The starting design is a nanobody of 113 residues that the predictions cannot place reliably on its target, the intracellular proteinase inhibitor BsuPI domain-containing protein of Mariniphaga sediminis (possibly a single domain of it). Every structure and outcome here is computed, and none is measured.

Target sequence: MDEKTKKKQCCLFAFLDVWDSSFAPGCTIDVPVHIINDTCEKWNGFIELSVMFEGEKVNRQNISCELAGLGKEVYEEKMKLPSEKGKYELVAEITYNSESVKSIRDFKIK

Starting nanobody: DVQLQASGGGSVQAGGSLRLSCVASQNIFANSVAGWYRQVPGSQRERVALIIDGGTKYAGSVEGRFTISRDNAKNSIYLQMNNLKPEDSAVYYCRALDDGDYWGQGTQVTVSS

The two are predicted to dock like this:
């Protein structure tokens, strides 16, 4: 049935537009967060943007979002990175229909 | 190469205190993720305490009883362990993580009833 097929394709997507994989300790970086609403309905919610170290959230912030049906937006965020050298993940997460959608970028602080 | 030397373990009765020390051969703790982990034979090594992002994080089982600290002048981190329980008995390992992943040799903590 067409509706079941369209249901599988109608969702929210987040995409971290961060391509550098290495940063200076304690720097503040620009984090463009793209979101795509592939549903036909307006969506109100938030994106949680966080820095992770081996499963621990070491920094987090919420982005309040309002997005028209079939809309796209870019939220220009700034995030202060940890001062400690190491391997980290930058994560954008949204919850939609009780499900989590994530975009993840590995990076190092050198 | 960086080497970490853990010390301060020993035997203590329940309710007692111990202070673990970890000395690095180089100034590594100032700008690295640093922490203490513990392992009971037959189990996975578990994270006990971390210094990360200018703050500290603790396992729930030790929250309020253990304190991690760092002394950059001495290239050292410490774990103050208060109100020790028999379930805290383990080998304790210090760790520093930057470009490399460095572990101390471990120090045994034994808490008796």
């Amino acid at each position: 049935m067409d509706e079941k097929t369209k249901k599988k394709q109608c969702c929210l997507f987040a995409f971290l537009d961060v391509w550098d994989s290495s940063f200076a300790p304690g720097c503040t970086i620009d984090v463009p967060v793209h979101i795509i609403n592939d549903t036909c309905e307006k969506w109100n919610g938030f994106i949680e943007l966080s820095v992770m170290f081996e499963g621990e959230k070491v920094n987090r912030q919420n982005i309040s979002c309002e997005l028209a049906g079939l809309g796209k937006e870019v939220y220009e965020e700034k995030m202060k990175l940890p001062s400690e050298k190491g391997k980290y993940e930058l994560v954008a997460e949204i919850t939609y229909n009780s499900e989590s959608v994530k975009s993840i970028r590995d990076f190092k602080i050198k | 190469d960086v080497q970490l030397q853990a010390s301060g373990g020993g035997s203590v009765q329940a309710g007692g205190s111990l202070r673990l020390s970890c000395v690095a051969s180089q100034n590594i703790f100032a700008n690295s993720v640093a922490g203490w982990y513990r392992q009971v034979p037959g189990s996975q090594r578990e994270r006990v305490a971390l210094i990360i992002d200018g703050g500290t994080k603790y396992a729930g089982s030790v929250e309020g009883r253990f304190t991690i600290s760092r002394d950059n002048a001495k290239n050292s981190i410490y774990l103050q362990m208060n109100n020790l329980k028999p379930e805290d008995s383990a080998v304790y390992y210090c760790r520093a993580l930057d470009d490399g992943d460095y572990w101390g040799q471990g120090t045994q903590v034994t808490v008796s009833s």

Numbering runs sequentially along each chain, not by an antibody scheme, and residues belong to the nanobody unless called the target's. Each trial is compared with the parent sequence, the best design up to that point.

## Trial 1: position 32

Q: What does S32→N do in CDR1?

A: It ranks lower and is dropped. Neither version docks convincingly, so no contact can explain the difference.

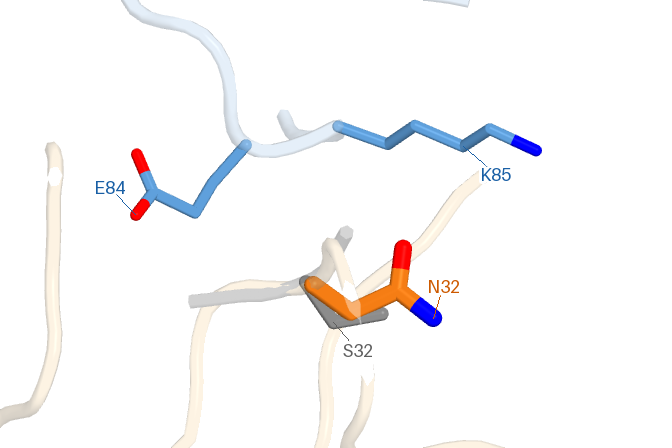
S32→N near target E84 and K85, with the old side chain gray, the new one orange and target residues blue. Here and below, any dashes link polar atoms that lie close in one sampled model; a bond that most other predictions lack is treated as absent in the text.

## Trial 2: positions 50 and 52

Q: How does L50→D/I52→V fare in CDR2?

A: The pair is expected to reduce affinity and is discarded. Both mutations remove hydrophobic surface, but with the placement still uncertain, neither can be singled out.

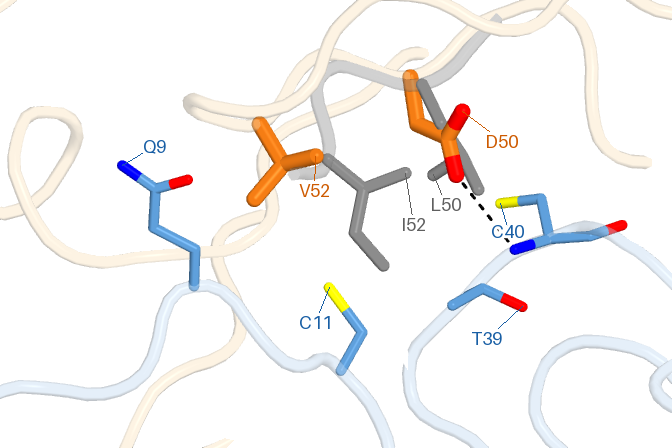
L50→D/I52→V with target Q9, C11, T39 and C40, the old binder laid onto the new pose.

## Trial 3: position 33

Q: What follows from V33→P in CDR1?

A: It ranks higher and enters the parent sequence. A definite pose appears, with P33 resting against target F53 and E84. Proline restricts the backbone, so it may hold the loop in a shape that fits here.

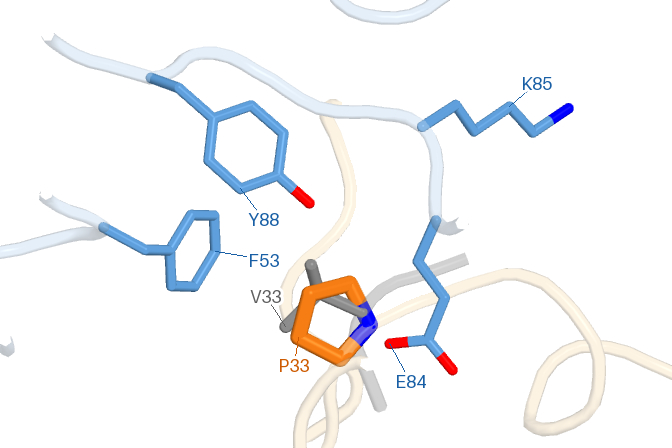
V33→P with target F53, E84, K85 and Y88.

## Trial 4: position 30

Q: And proline nearby, with A30→P?

A: The ranking holds level, so A30 stays. Either residue only grazes target E84, which suggests this position lies at the margin of the interface.

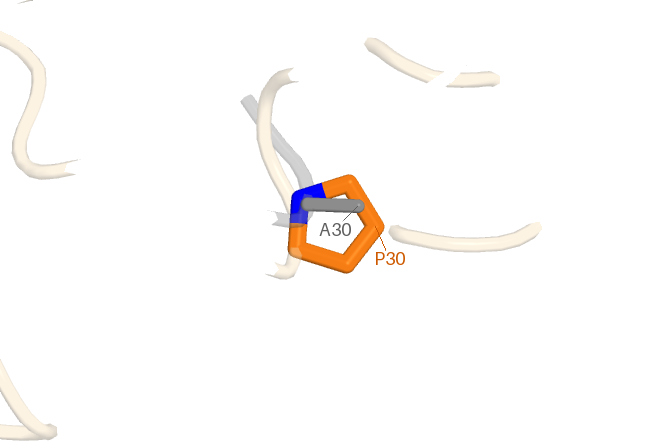
A30→P, with no target residue close enough to draw.

## Trial 5: position 57

Q: What happens with K57→F in CDR2?

A: It is expected to enhance affinity and is kept. The lysine lay against target E56 and hydrogen-bonded to the backbone of target K57. Phenylalanine gives up that bond but lies along the target's strand at E56, K57 and V58, and this broader packing probably pays for the loss. Elsewhere, L97 gains contact with target E54, while R95 loses its salt bridge to it.

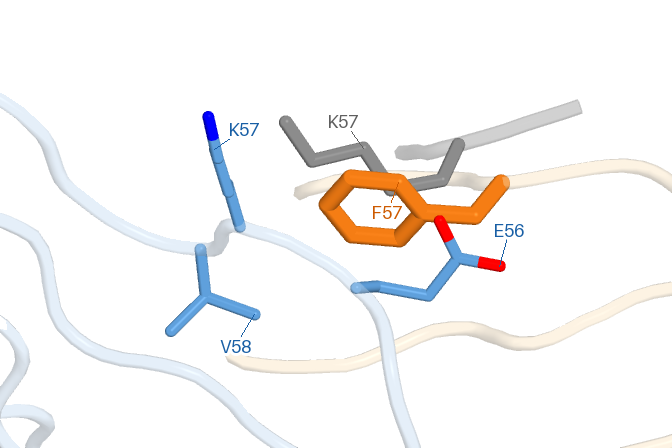
K57→F with target E56, K57 and V58.

## Trial 6: position 57

Q: What about an acid here, F57→E?

A: This ranks far lower, and F57 remains. The pose is no longer dependable. Glutamate removes the ring and would put negative charge near target E56, and either could be responsible.

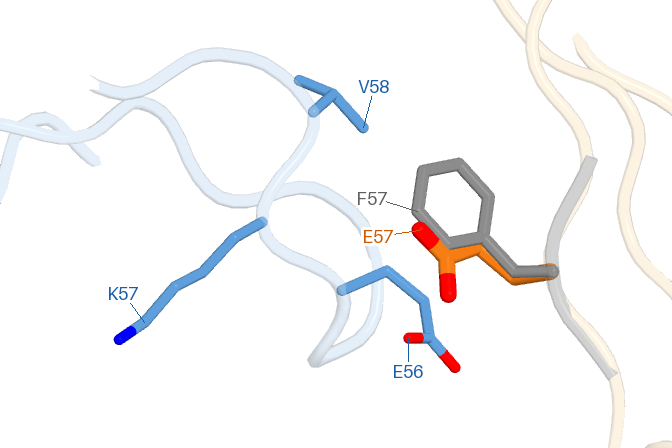
F57→E laid onto the earlier pose, with target E56, K57 and V58.

## Trial 7: position 57

Q: How does F57→Y compare?

A: Predicted affinity is essentially unchanged, so F57 stays. Tyrosine still covers target E56 and V58, though not target K57. The ring seems to be what counts, with no evident benefit from the hydroxyl.

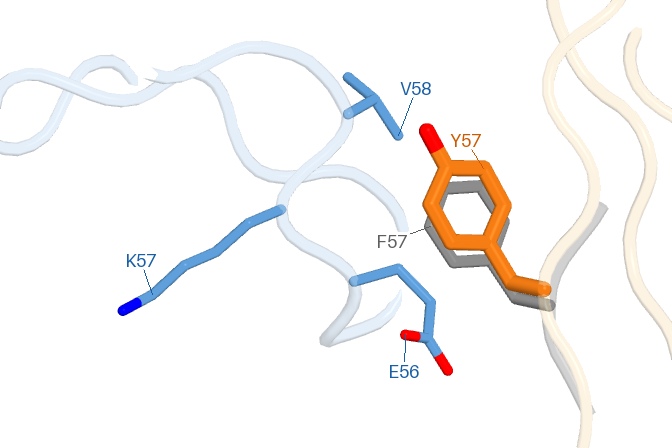
F57→Y with target E56, K57 and V58.

## Trial 8: positions 33 and 50

Q: What does P33→L/L50→F do across CDR1 and CDR2?

A: It is expected to reduce affinity greatly and is rejected. P33 sat against target F53 and E84, and L50 against target F53 and E56; now the nanobody finds no settled position. A looser loop or crowding around target F53 could be the cause, and this trial cannot separate them.

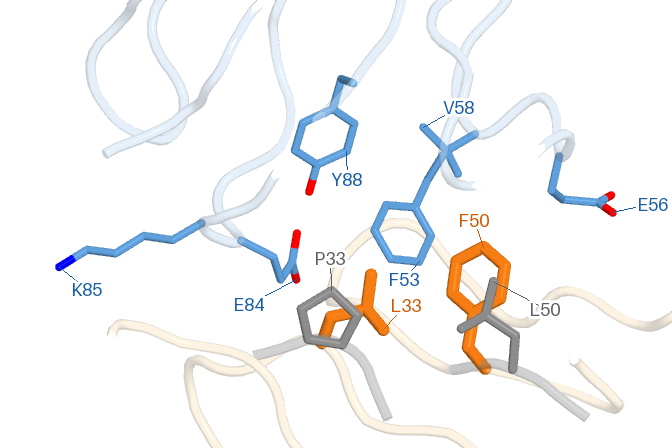
P33→L/L50→F with target F53, E56, V58, E84, K85 and Y88.

## Trial 9: position 31

Q: Where does N31→T, in CDR1, rank?

A: It ranks higher and joins the parent sequence. Both residues make the same backbone-to-backbone hydrogen bond with target K85, so the local contact does not explain the gain. D53 acquires a hydrogen bond to target S83, hinting that threonine adjusts how the neighboring loops sit.

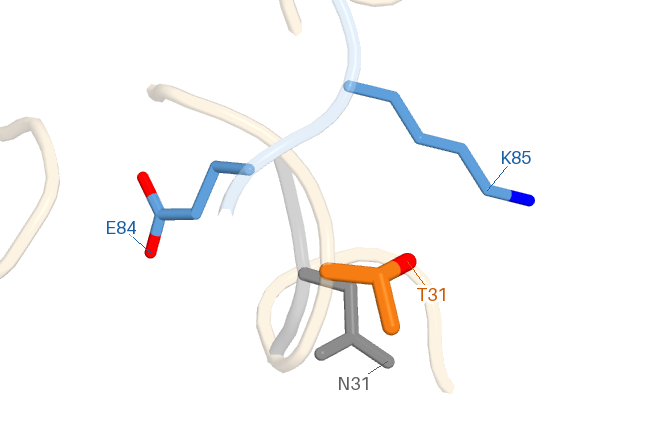
N31→T with target E84 and K85.

## Trial 10: positions 52 and 98

Q: What comes of I52→V/D98→N, in CDR2 and CDR3?

A: The ranking hardly moves, and neither mutation is carried forward. The shorter valine keeps target F53 and V58 but no longer reaches target Y88, and D53 loses its new bond to target S83. Position 98 just brushes target K85 either way. The lost contacts appear dispensable, unless the mutations offset each other.

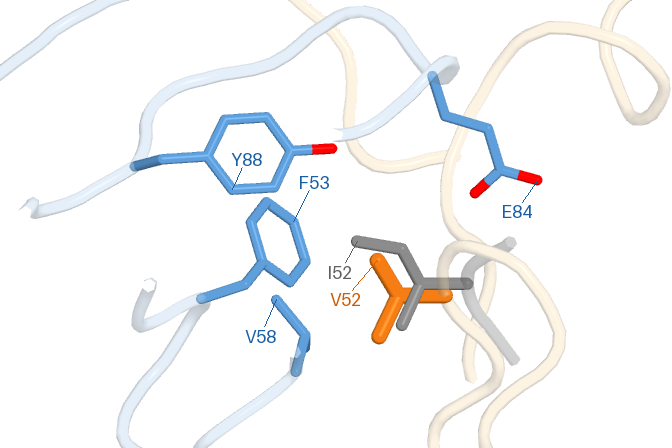
I52→V with target F53, V58, E84 and Y88.

## Trial 11: positions 32 and 98

Q: How does S32→K/D98→Y fare, in CDR1 and CDR3?

A: It ranks far lower and is dropped. S32 had skimmed target E84 and K85, and D98 target K85. The nanobody now docks differently, with K32 forming a salt bridge to target D17 and Y98 lightly touching target H34 and K72. Both mutations add bulk and make the binder more positive, which may suit the surroundings of target K85 poorly.

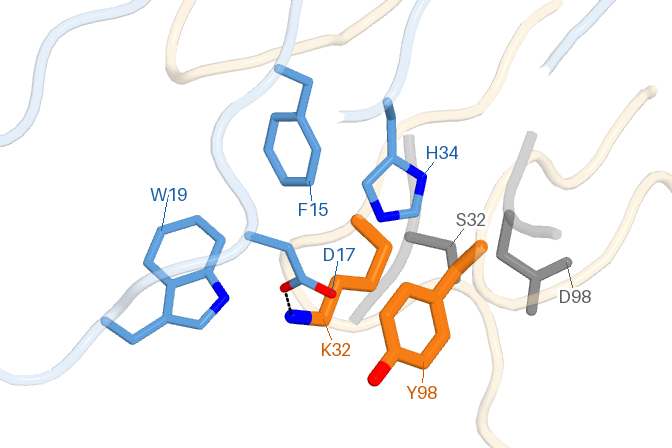
S32→K/D98→Y with target F15, D17, W19 and H34, the old binder laid onto the new pose.

## Trial 12: positions 53 and 99

Q: What if charges are reversed in CDR2 and CDR3, with D53→R/D99→K?

A: A large drop in affinity is predicted, so both aspartates stay. D53 had nestled against target P82 and S83 and hydrogen-bonded with target S83 and E84, despite sharing the latter's charge. D99 lay at the fringe of target K87 and K108. In the altered pose, R53 leans on target W19 and K99 grazes target K72. Lost hydrogen bonds and repulsion from the target's lysines are both plausible causes.

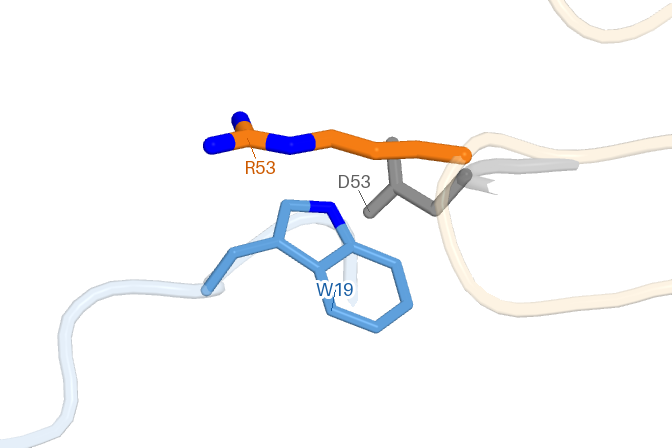
D53→R with target W19, the old binder laid onto the new pose.

## Trial 13: position 99

Q: What does D99→H do alone?

A: It ranks far lower and is not kept. The predictions lose their hold on the pose, a larger effect than the faint contacts of D99 with target K87 and K108 would explain. Its negative charge may attract those lysines at a distance, or aspartate may support the shape of CDR3.

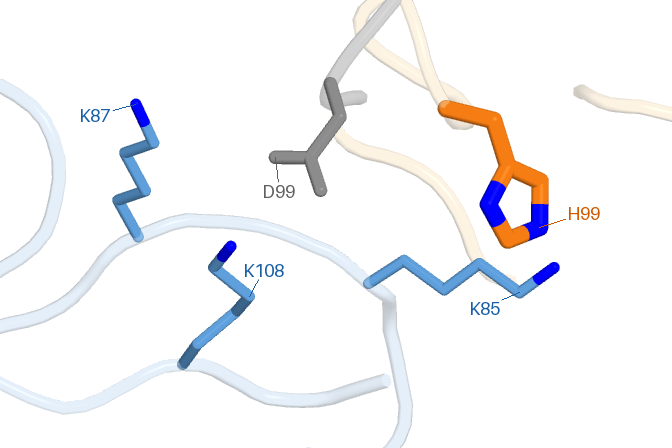
D99→H laid onto the earlier pose, with target K85, K87 and K108.

## Trial 14: position 97

Q: What is the effect of L97→V in CDR3?

A: It ranks about level, and L97 is retained. Leucine lay against target F53 and E54, whereas valine merely brushes target K85. Meanwhile L50 gains contact with target E56 and R95 bridges to target E54, which may compensate.

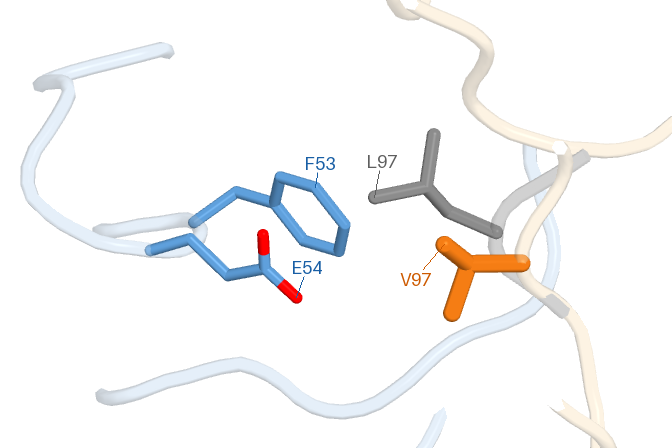
L97→V with target F53 and E54.

## Trial 15: position 100

Q: And G100→N, further along CDR3?

A: No real change in affinity is expected, so glycine stays. Neither residue touches the target consistently. F57 loses contact with target K57, at no apparent cost.

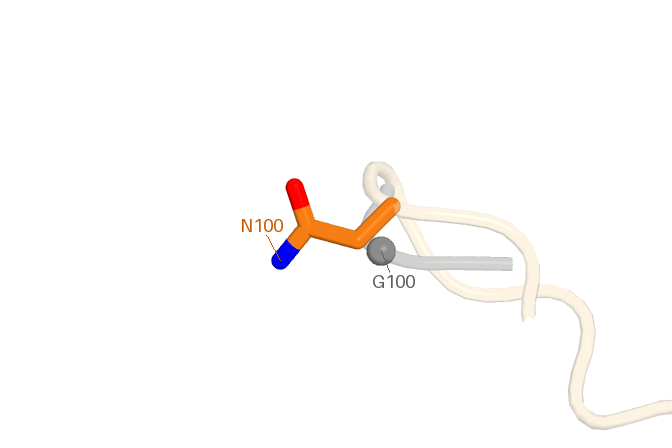
G100→N, with no target residue close enough to draw.

## Trial 16: position 53

Q: How does D53→T, in CDR2, compare?

A: It ranks lower, leaving D53 in place. Threonine removes the like-charge pairing with target E84 and hydrogen-bonds to target S83 and E84. However, it loses the packing against target P82 and S83 and the bond to the latter's backbone. Aspartate's fit to this loop seems to outweigh the repulsion.

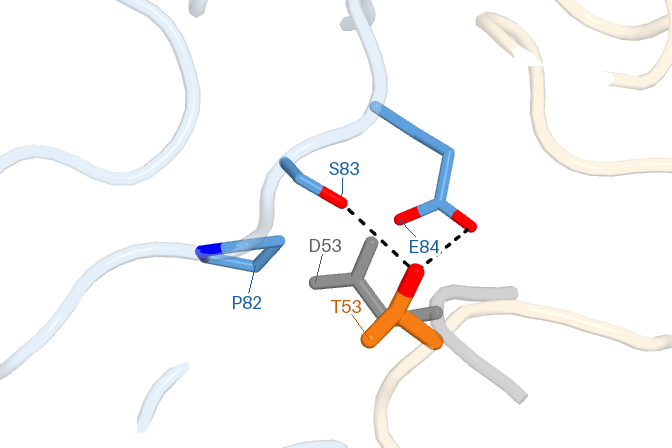
D53→T with target P82, S83 and E84.

## Trial 17: position 33

Q: What happens on restoring the original residue with P33→V?

A: The reversal is expected to reduce affinity sharply, and proline stays. The contacts with target F53 and E84 give way to an uncertain placement. Valine is hydrophobic and similar in size, so proline's ring and backbone constraint are the likely difference.

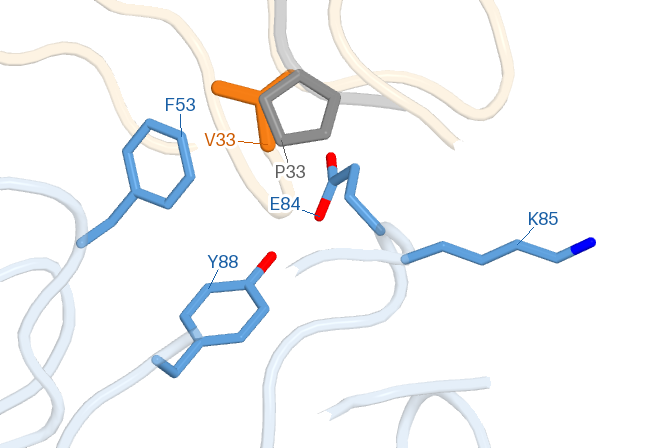
P33→V with target F53, E84, K85 and Y88.

## Trial 18: position 50

Q: What does L50→W do in CDR2?

A: It ranks far lower and is discarded. Leucine fitted against target F53, but with tryptophan no reliable complex emerges. The large ring probably lacks room, which would also be consistent with the phenylalanine of trial 8.

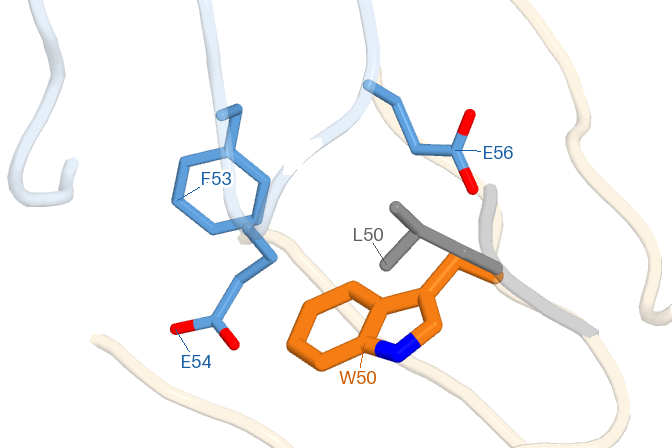
L50→W laid onto the earlier pose, with target F53, E54 and E56.

## Trial 19: positions 52 and 55

Q: What results from I52→V/G55→L, both in CDR2?

A: The pair is expected to enhance affinity, and both are kept. V52 holds target F53 and V58 while giving up target Y88. Glycine made no lasting contact, but L55 settles against target V58. R47 loses a salt bridge with target E54, and D53 loses a hydrogen bond to target S83 along with its close approach to the charge of target E84. The added hydrophobic cover is a plausible source of the gain, though G55→L is never tested alone.

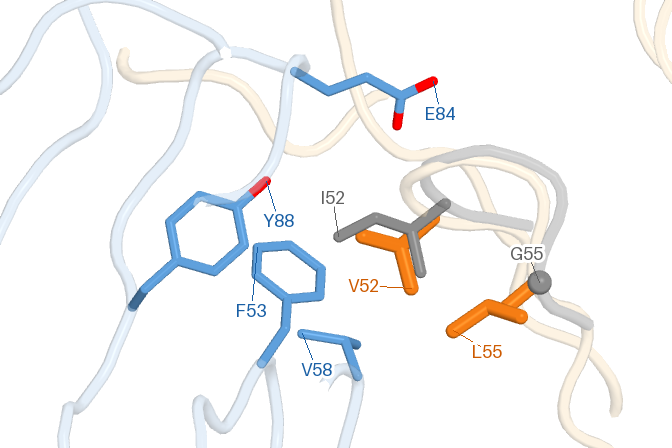
I52→V/G55→L with target F53, V58, E84 and Y88.

## The resulting design

The best design overall comes from trial 19 and carries N31→T/V33→P/I52→V/G55→L/K57→F. It ranks far higher than the start, and its interface is predicted with confidence.

Final nanobody: DVQLQASGGGSVQAGGSLRLSCVASQNIFATSPAGWYRQVPGSQRERVALIVDGLTFYAGSVEGRFTISRDNAKNSIYLQMNNLKPEDSAVYYCRALDDGDYWGQGTQVTVSS

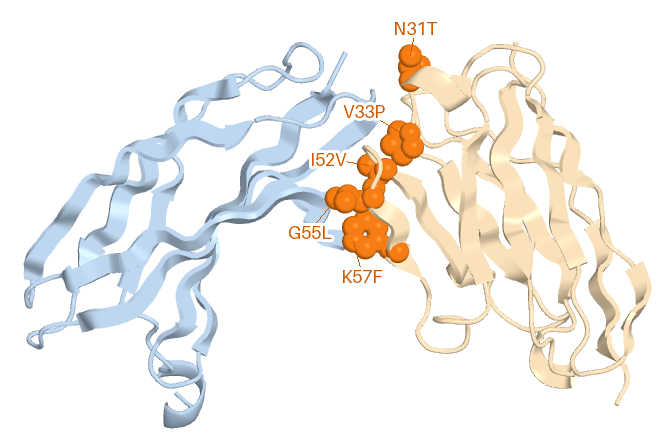
The final complex, with the target pale blue, the binder pale orange and side chains that differ from the start as orange spheres.

## What this target wants

The predictions favor a close hydrophobic fit over target F53 and V58. P33, L50, V52 and L97 surround the former, while V52, L55 and F57 cover the latter. Position 33 prefers proline, 50 a medium aliphatic side chain, and 57 an aromatic ring. Valine or isoleucine can serve at 52, and 97 tolerates valine.

Around this patch, the modelled interface is polar. The backbone of T31 bonds to target K85, and D53 fits the target's loop from P82 to E84. Framework R47 and R70 form salt bridges with target E56 and E84 respectively, as does R95 of CDR3 with target E54, although none of these arginines is tested by mutation. Aspartate is favored at 99 despite its light contact.

The predictions argue against losing P33, putting tryptophan at 50 or glutamate at 57, and replacing D53 or D99. They also disfavor the bulky, more positive pairing at 32 and 98, while the changes tried at the peripheral positions 30 and 100 offer no gain.